# Fitting an antibody to a charged and aromatic toxin surface

How does a binder cover a surface where acids and bases sit among aromatic rings? It must bury the rings while leaving no charge stranded without water or a partner. That is the problem posed by our target, a RelE/ParE family toxin from a type II toxin-antitoxin system in DPANN archaea. All structures and outcomes here are computed predictions, and none comes from an experiment.

The target: MKKPVAVIYVGEAKEAHLRLQKIAEEEKSKGITNSDNQRILNSLKQKEEILKSDPQYGDHIPRKYLNRKIIKKYGTDSIWRLEITGFWRALYTLTGDVVEIQALILDIMNHDDYSKLFGYRKK

The starting antibody Fv: VH: EVQLVQSGGGLVKPGGSLRLSCAASGITLSDEEMSWVRQAPGKGLEWVSVIKSSGSTYYADSVKGRFTISRDNSKNTLYLQMNSLRAEDTAVYYCARLVLDPLLTRILDYWGQGTLVTVSS VL: DIQMTQSPSSLSASVGDRVTITCRASQSIVNELNWYQQKPGKAPKLLIYAADNLESGVPSRFSGSGSETEFTLTISSLHPDDFATYYCQQDALKYSFTFGQGTKVEIK

Here is the predicted structure of the unmutated complex.
């Protein structure tokens, strides 16, 4: 029997998720539909369901690509990348106990911030 | 030195089955994400399937339900079981390792030599 | 699905020529674009990853550029070893990888 998987937004990801929810609510109240923010939020909901079925769906980032700043920032050297629509990325880690697996969403960022974090080469 | 040595191809009639093998040395398949990619004669490359180190599998829509990717860790060998073969499955099949580059782009860095599968009456 | 269209589908060139191959994506893929080289009877070989980053061991005459929907592979001075077919491949959608149809570079 498979353990259930909980998807939990923590730290910076929790704040980013709350901001997206607030912005999407304001857009909806103004009659704005199908905005970039709404698409990102809907994509996050879809990816949560995928993680509940397959917590190892993301890309496991090789430890050698994680510098000390990244490991210190997120408190783990086991980091997964999850693709979000609009070239947004989420970082998560897997933890848990005998009763459940937890997919802890550590950060949600746009492509620019993601590239800066991992040392994107600029031309 | 990493080597991926393929076998198991051949001629088969529509509706038939084949199993392709990809024996690895220089890497441990249980630690890797491995993929199959095919190339129809005179055509471009098409991704077919992947098996993650966890054992989770994913398939292109064109082969879903007919093909099964697997591995035998004791033999360090990747397999592609192909059932209900169709003429459009005729291709050279490559096994390849899927990894992240330093900029975290998914790339196929090591490839097998390719195995021809011909589906013909 | 993200469709990848290469142009030209083939070209003839002489040793020493500057060769330019383009790849267009049906929607923005930012920089999630790789280039592969394939010689007859051989498996493809990675040349460039993330649009403009040269893979280790690839000669510096190869370069990549572009972003969003338009990408270019350039060979600054063609060598005999460079006569091959070149493929772009988008990596923007996980497990929905698509390759361009290829560009064959032939000796003139």
């Amino acid at each position: 029997m498979k353990k259930p998987v909980a998807v939990i937004y923590v730290g910076e990801a929790k704040e980013a998720h709350l901001r997206l929810q607030k912005i999407a609510e304001e857009e909806k109240s103004k009659g704005i539909t199908n905005s970039d923010n709404q698409r990102i939020l809907n994509s996050l909901k879809q990816k949560e369901e995928i993680l509940k079925s397959d917590p190892q769906y993301g890309d496991h980032i090789p430890r050698k690509y994680l510098n000390r700043k990244i490991i210190k920032k997120y408190g783990t050297d086991s980091i997964w990348r999850l693709e979000i629509t609009g070239f947004w990325r989420a970082l998560y880690t897997l933890t848990g106990d005998v009763v459940e697996i937890q997919a802890l969403i550590l950060d949600i960022m746009n492509h620019d911030d993601y590239s800066k974090l991992f040392g994107y080469r600029k031309k | 030195e990493v080597q991926l040595v393929q076998s198991g191809g051949g001629l088969v009639k529509p509706g038939g089955s084949l199993r392709l093998s990809c024996a690895a040395s220089g890497i441990t398949l249980s630690d890797e994400e491995m993929s199959w990619v095919r190339q129809a004669p005179g055509k471009g490359l098409e991704w077919v399937s992947v098996i993650k180190s966890s054992g989770s599998t994913y398939y292109a829509d064109s082969v879903k339900g007919r093909f099964t990717i697997s591995r035998d860790n004791s033999k360090n060998t990747l397999y592609l079981q192909m059932n209900s073969l169709r003429a459009e499955d005729t291709a050279v099949y490559y096994c390849a390792r899927l990894v992240l580059d330093p900029l975290l782009t998914r790339i196929l860095d090591y490839w097998g030599q390719g195995t021809l599968v011909t589906v013909s009456s | 699905d993200i469709q990848m269209t290469q142009s030209p589908s083939s070209l003839s060139a002489s040793v020493g020529d500057r060769v330019t191959i383009t790849c267009r994506a049906s929607q923005s893929i930012v920089n999630e674009l790789n280039w592969y080289q394939q010689k007859p009877g051989k498996a493809p070989k990675l040349l460039i990853y993330a649009a403009d980053n040269l893979e280790s061991g690839v000669p510096s005459r190869f370069s990549g550029s572009g972003s969003e929907t338009e990408f270019t592979l350039t060979i600054s001075s063609l060598h005999p070893d460079d006569f091959a077919t070149y493929y772009c491949q988008q990596d923007a959608l996980k497990y929905s990888f698509t390759f361009g149809q290829g560009t064959k570079v032939e000796i003139k």

H: and L: mark the antibody's heavy and light chains, each numbered sequentially, and residues without a prefix belong to the target. Each mutant is compared with the parent, the best design so far, which changes only when a mutant improves on it.

## 1. What does H:L103W/L:D91N do?

The pair is computed to be neutral. In CDR-H3, H:Trp103 keeps the leucine's contact with Tyr120 and also reaches Lys122, while L:91 in CDR-L3 only grazes Glu83 as either residue. The added surface brings no net gain, and the starting design remains the parent.

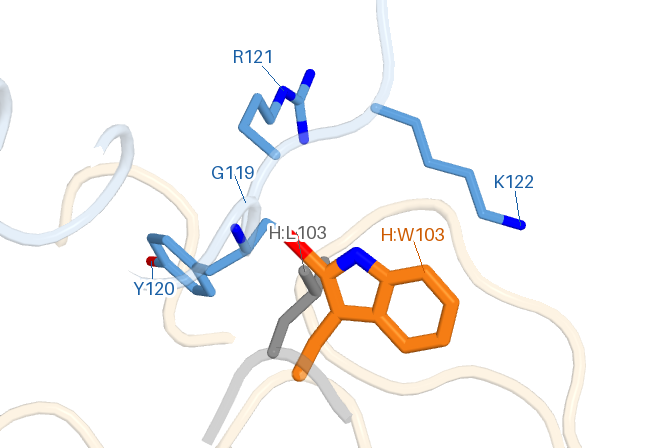
H:L103W near Tyr120 and Lys122, with the old side chain in gray, the new one in orange and target residues in blue. Here and below, any dashes link polar atoms that lie close in one sampled model; the description keeps to bonds found in a majority of the models.

## 2. How does H:R106N fare?

This swap is computed to be strongly unfavorable. H:Arg106 in CDR-H3 forms salt bridges with Asp59 and Glu83, despite the like charge of Arg81 nearby. With asparagine, the complex cannot be modelled reliably. A short, neutral amide presumably cannot stand in for a long cation spanning these acids.

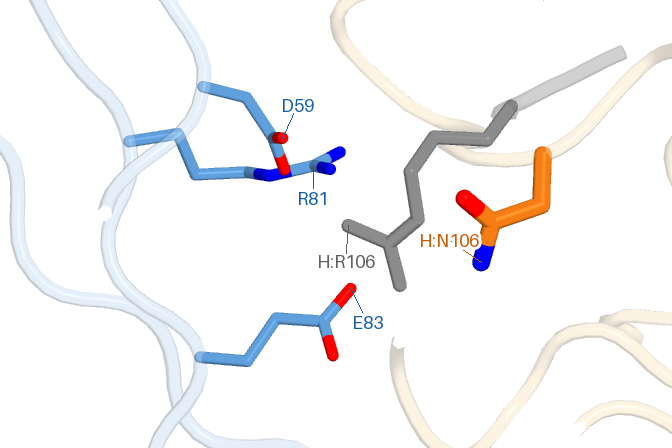
H:R106N with Asp59, Arg81 and Glu83.

## 3. What comes of L:S28I in CDR-L1?

The computed effect is neutral. Serine just brushes Phe87, whereas isoleucine rests against the ring. The chemistry matches, but this contact appears to count for little, and the parent stays.

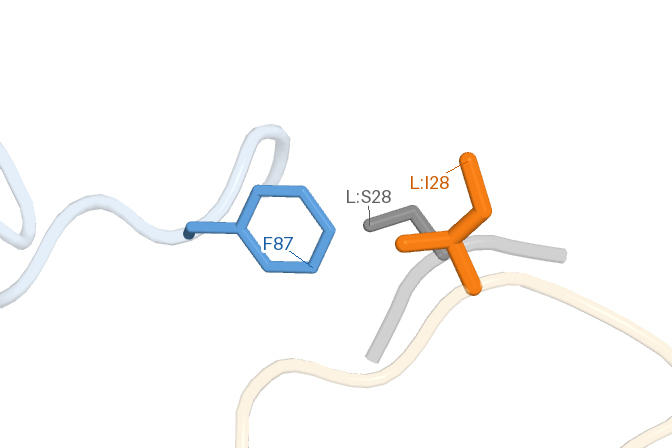
L:S28I beside Phe87.

## 4. And L:L93K in CDR-L3?

It is computed to make no real difference. Lysine might pair with Glu83, but like the leucine it hardly meets that acid. Opposite charges need suitable geometry to form a salt bridge.

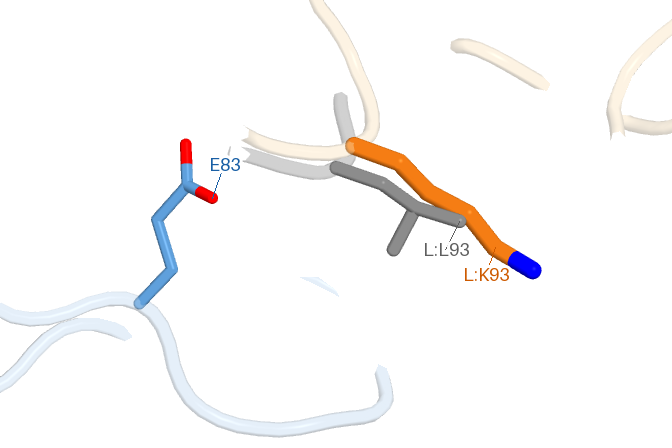
L:L93K beside Glu83.

## 5. What happens with H:D101F?

The swap is computed to be unfavorable. Both side chains merely skim Tyr65, but the surrounding CDR-H3 contacts shift. H:Leu100 trades Pro62 for Arg81, H:Pro102 gains Tyr120 and H:Leu103 gains Ile61, while H:Leu104 loses Ile61 and Tyr65. The cost probably comes from reseating the loop.

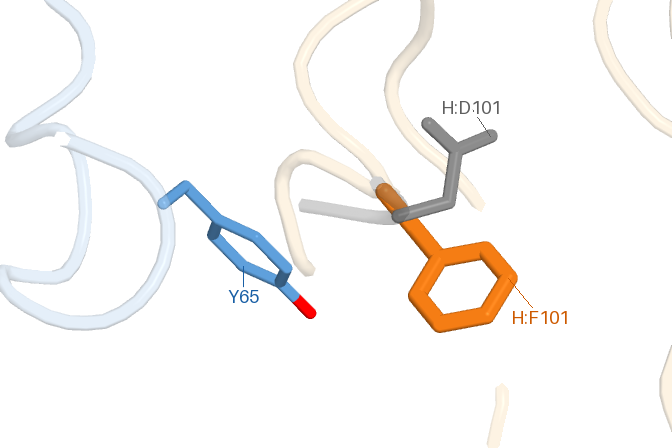
H:D101F beside Tyr65.

## 6. Where does H:Y58S/L:Y49R lead?

The outcome is computed to be strongly unfavorable, and no dependable binding geometry emerges. H:Tyr58 in CDR-H2 hydrogen-bonds to Asp54 and lies against Tyr57, a double role for which serine is probably too short. Framework residue L:Tyr49 has no persistent target contact, but its swap may also contribute.

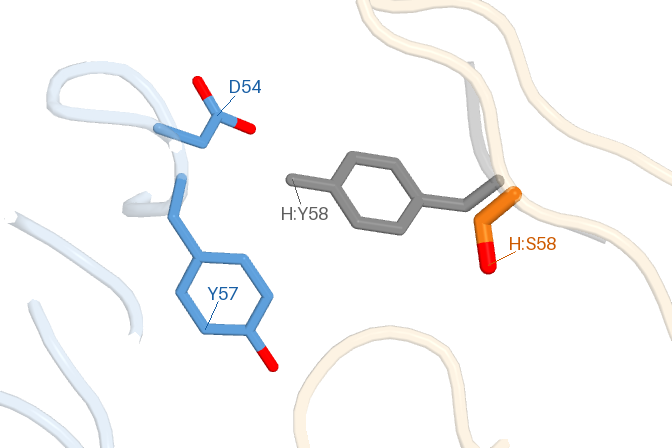
H:Y58S, laid onto the parent's pose, with Asp54 and Tyr57.

## 7. What is the effect of H:L104Y?

Tyrosine is computed to be unfavorable here. H:Leu104 in CDR-H3 nestles among Ile61, Tyr65 and Phe118, with a backbone hydrogen bond to Arg81. The tyrosine gives these up and meets Tyr120 instead. This hydrophobic patch seems to select for leucine's size and shape.

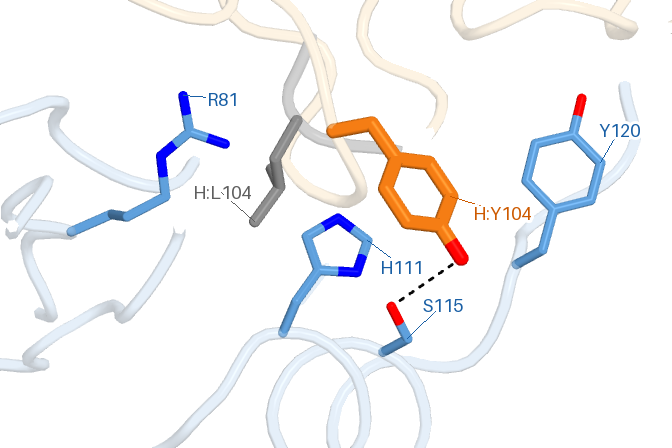
H:L104Y, with the parent laid onto the new pose, near Arg81, His111, Ser115 and Tyr120.

## 8. How does H:S54L/L:V30G/L:N53T compare?

Together the swaps are computed to be unfavorable. In CDR-H2, H:Leu54 keeps contact with Gln56, adds a backbone hydrogen bond to it and reaches Trp80. In CDR-L1, however, L:Val30 covers Phe87 and His111, whereas glycine only skirts Phe87. L:53 in CDR-L2 loses a faint contact with Arg121.

Elsewhere, L:Lys94 gains contact with Gly58, H:Lys52 leaves Tyr57 and H:Leu104 leaves Ile61. Lost hydrophobic cover is a plausible cause, though no swap is isolated.

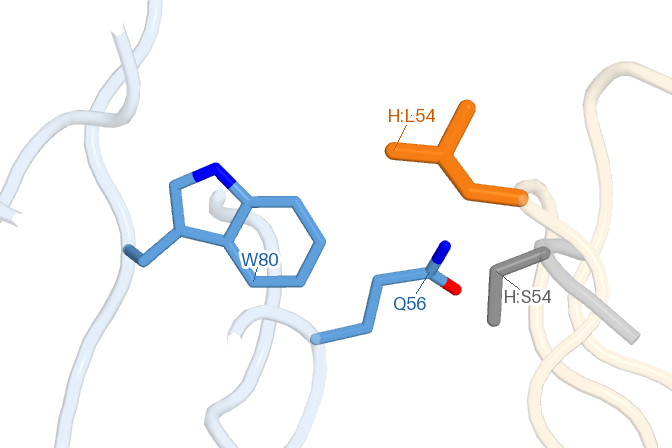
H:S54L with Gln56 and Trp80.

## 9. What follows from H:L98K/H:D101S/L:E32D?

This mutant is computed to be favorable and becomes the parent. In CDR-H3, H:Lys98 forms a salt bridge with Asp59 where leucine had no lasting contact, and H:101 stays marginal to Tyr65. In CDR-L1, the shorter L:Asp32 retains the salt bridge to Arg89. L:Lys94 loses its hydrogen bonds to the backbone of Tyr57 and Gly58.

More positive charge near Asp59 could explain the gain, but the credit belongs to the set.

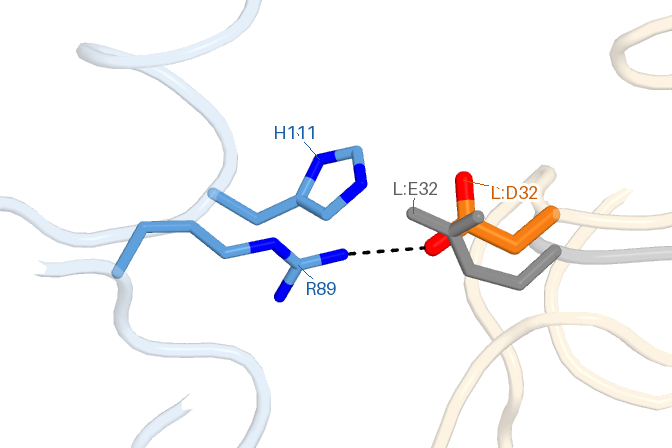
L:E32D with Arg89 and His111.

## 10. What about H:K98R/H:L104V in CDR-H3?

The computed result is strongly unfavorable. H:Arg98 preserves the bridge to Asp59. H:Val104 keeps Phe118 and the backbone bond to Arg81, and now presses against Arg81 and Tyr114, but it loses Ile61 and Tyr65. Valine's shorter reach is the likelier cause, although the arginine is not tested alone.

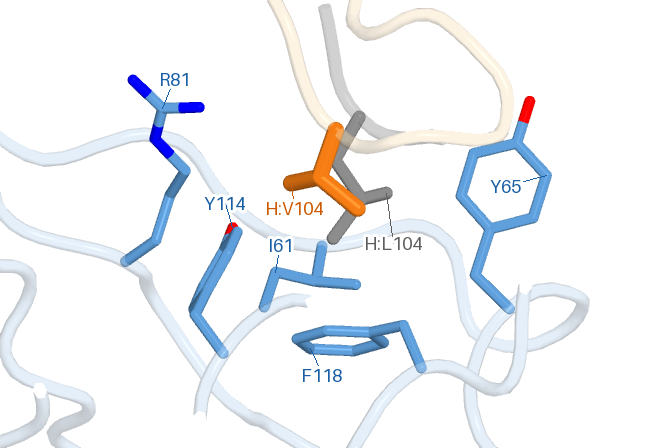
H:L104V with Ile61, Tyr65, Arg81, Tyr114 and Phe118.

## 11. What does L:K94P do in CDR-L3?

Proline is computed to be favorable, and this mutant is the new parent. By now the lysine contributes just a backbone hydrogen bond to Glu83. Proline gives that up and sits against Tyr57 and Glu83, while L:Ile29 loses contact with Phe87. Proline rings often pair well with aromatics, and this one may also stiffen the loop.

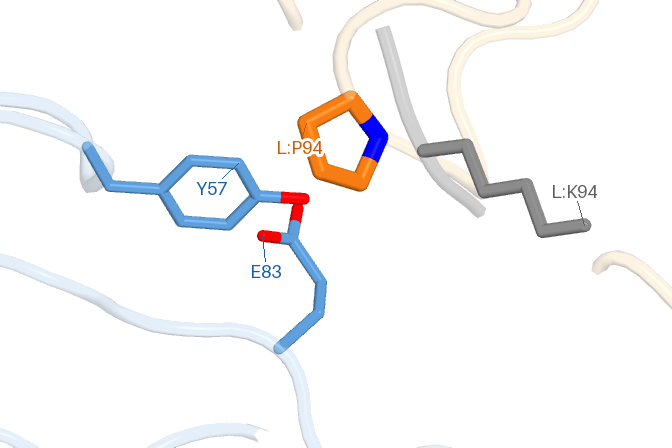
L:K94P with Tyr57 and Glu83.

## 12. How does H:P102V/L:S28H turn out?

It is computed to be unfavorable. H:102 touches Tyr65 before and after, and L:28, now resting on Phe87 even as serine, stays there as histidine. The contacts do not explain the loss. Removing proline might loosen CDR-H3.

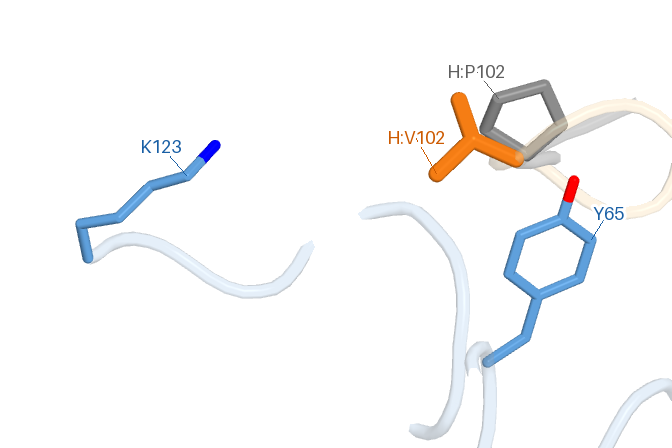
H:P102V with Tyr65 and Lys123.

## 13. What results from H:S101H/L:S28G/L:P94D?

The combination is computed to be strongly unfavorable. L:Asp94 bridges to Lys47 and hydrogen-bonds to Tyr57 while still lying against it, but places a negative charge close to Glu83. L:Gly28 nearly loses Phe87, and H:101 remains peripheral.

H:Lys52 lets go of Gln56 and L:Tyr95 loses its bond to the Tyr57 backbone, while H:Leu104 gains Tyr114 and L:Ile29 regains Phe87. Repulsion and lost hydrogen bonds may outweigh the new contacts, though the swaps cannot be separated.

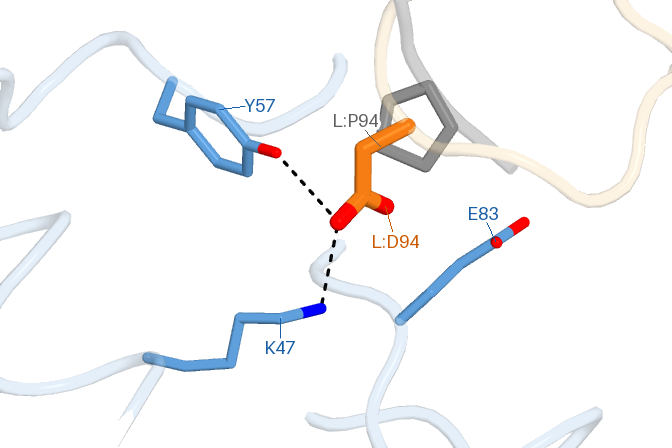
L:P94D with Lys47, Tyr57 and Glu83.

## 14. And H:L104F/H:R106Q/L:I29W?

These swaps are computed to be strongly unfavorable, leaving the binder's placement uncertain. They replace the leucine on the Ile61, Tyr65 and Phe118 patch and remove the charge that pairs with Asp59 and Glu83. Earlier single swaps suggest that either change could hurt. L:Ile29 in CDR-L1 has no stable contact in the parent, and tryptophan's share is unknown.

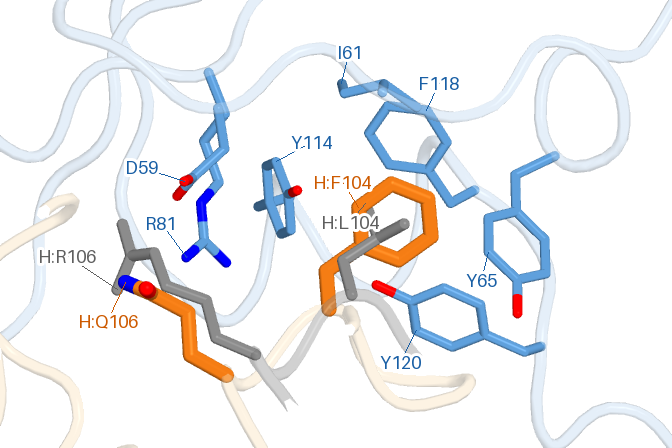
H:L104F/H:R106Q with Asp59, Ile61, Tyr65, Arg81 and Phe118.

## 15. What does H:S54G/H:L103H bring?

The pair is computed to be favorable and is carried forward. H:Gly54 replaces serine's contact with Gln56 by a backbone hydrogen bond. H:103 exchanges a glancing contact with Arg121 for one with Tyr120, and H:Lys52 loses contact with Tyr57. Glycine may let CDR-H2 settle more easily, and histidine may suit a lightly buried position better than leucine, but neither is tested alone.

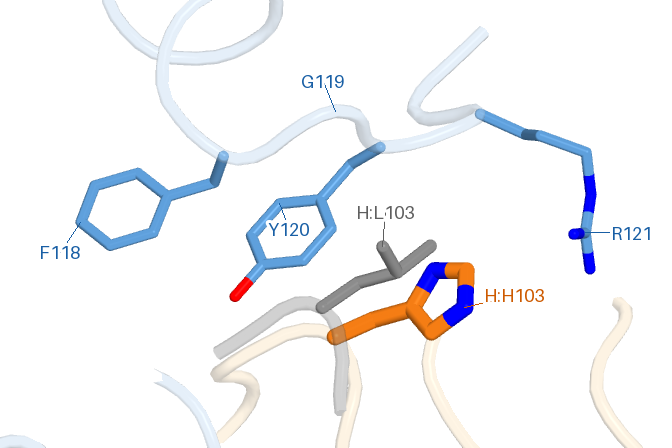
H:L103H near Phe118, Tyr120 and Arg121.

## 16. How does H:P102V/H:L104A fare?

This CDR-H3 mutant is computed to be strongly unfavorable, with no trustworthy model of the complex. In the parent, H:Pro102 meets Tyr65, and H:Leu104 reaches Tyr120 as well as Ile61, Tyr65 and Phe118. Alanine probably cannot fill that space, and losing the proline may add to the cost.

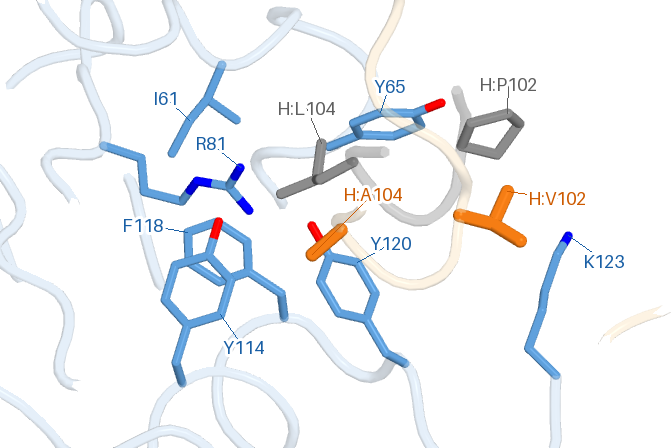
H:P102V/H:L104A with Ile61, Tyr65, Phe118 and Tyr120.

## 17. What comes of H:G54L/H:S56R/H:Y58W in CDR-H2?

The set is computed to be strongly unfavorable. H:Leu54 touches Gln56 but lacks the glycine's backbone bond. H:Arg56 contacts Asp54 and Gln56, replacing serine's hydrogen bond to Asp54 with a salt bridge, but it also approaches the positive Lys2. H:Trp58 lies against Asp54 and Tyr57 without tyrosine's hydrogen bond. Together, the larger side chains appear to disrupt a close polar fit.

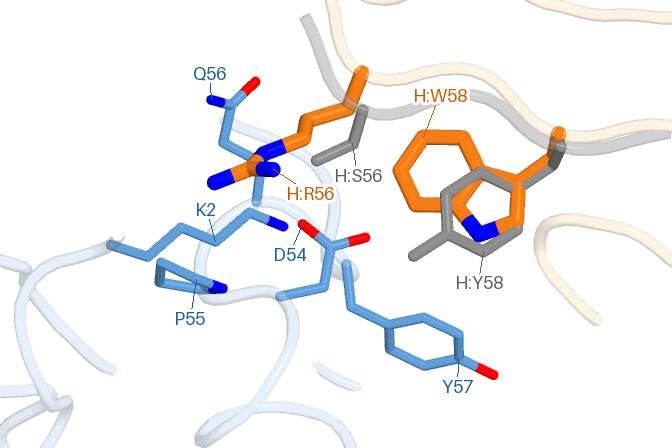
H:G54L/H:S56R/H:Y58W, shown at H:56 and H:58, with Lys2, Asp54, Gln56 and Tyr57.

## So what does this target want?

The best design is mutant 15, which carries H:S54G/H:L98K/H:D101S/H:L103H/L:E32D/L:K94P. It is computed to be strongly favorable relative to the start, and its interface is predicted with confidence.

Its sequence: VH: EVQLVQSGGGLVKPGGSLRLSCAASGITLSDEEMSWVRQAPGKGLEWVSVIKSGGSTYYADSVKGRFTISRDNSKNTLYLQMNSLRAEDTAVYYCARKVLSPHLTRILDYWGQGTLVTVSS VL: DIQMTQSPSSLSASVGDRVTITCRASQSIVNDLNWYQQKPGKAPKLLIYAADNLESGVPSRFSGSGSETEFTLTISSLHPDDFATYYCQQDALPYSFTFGQGTKVEIK

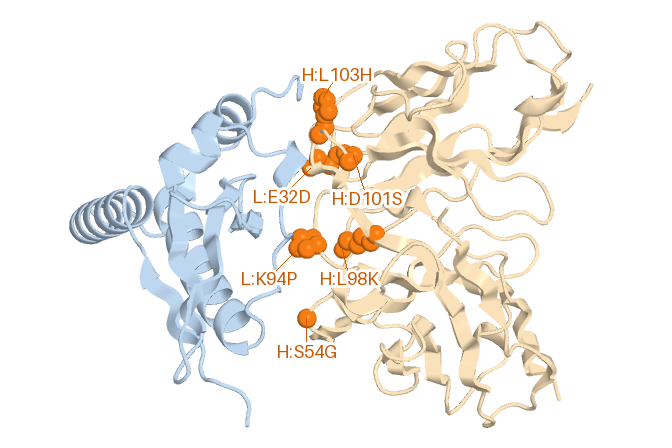
The final complex, with the target in pale blue, the binder in pale orange and side chains that differ from the start as orange spheres.

In CDR-H3, the predictions favor leucine at H:104 for the patch around Ile61, Tyr65 and Phe118, and arginine at H:106 for Asp59 and Glu83. H:Leu100 and H:Pro102 add nonpolar contact with Pro62 and Tyr65. H:Lys98 arrives in a favorable set, but its salt bridge is not among the final contacts, so its role is less certain.

In CDR-H2, they favor hydrogen bonding: H:Ser56 and H:Tyr58 to Asp54, H:Gly54 to Gln56, and H:Lys52 to the backbone of Gln56 and Gly58. The favored light chain offers L:Pro94 and L:Tyr95 to Tyr57, hydrophobic L:Val30 to Phe87 and His111, and an acid at L:32 to Arg89.

The predictions argue most clearly against resizing H:104, removing the arginine at H:106 and placing phenylalanine at H:101. Combined swaps also caution against an acid at L:94, the loss of H:Pro102 and added bulk across CDR-H2. Extra contact at the edges, as at L:28, brings no predicted gain by itself.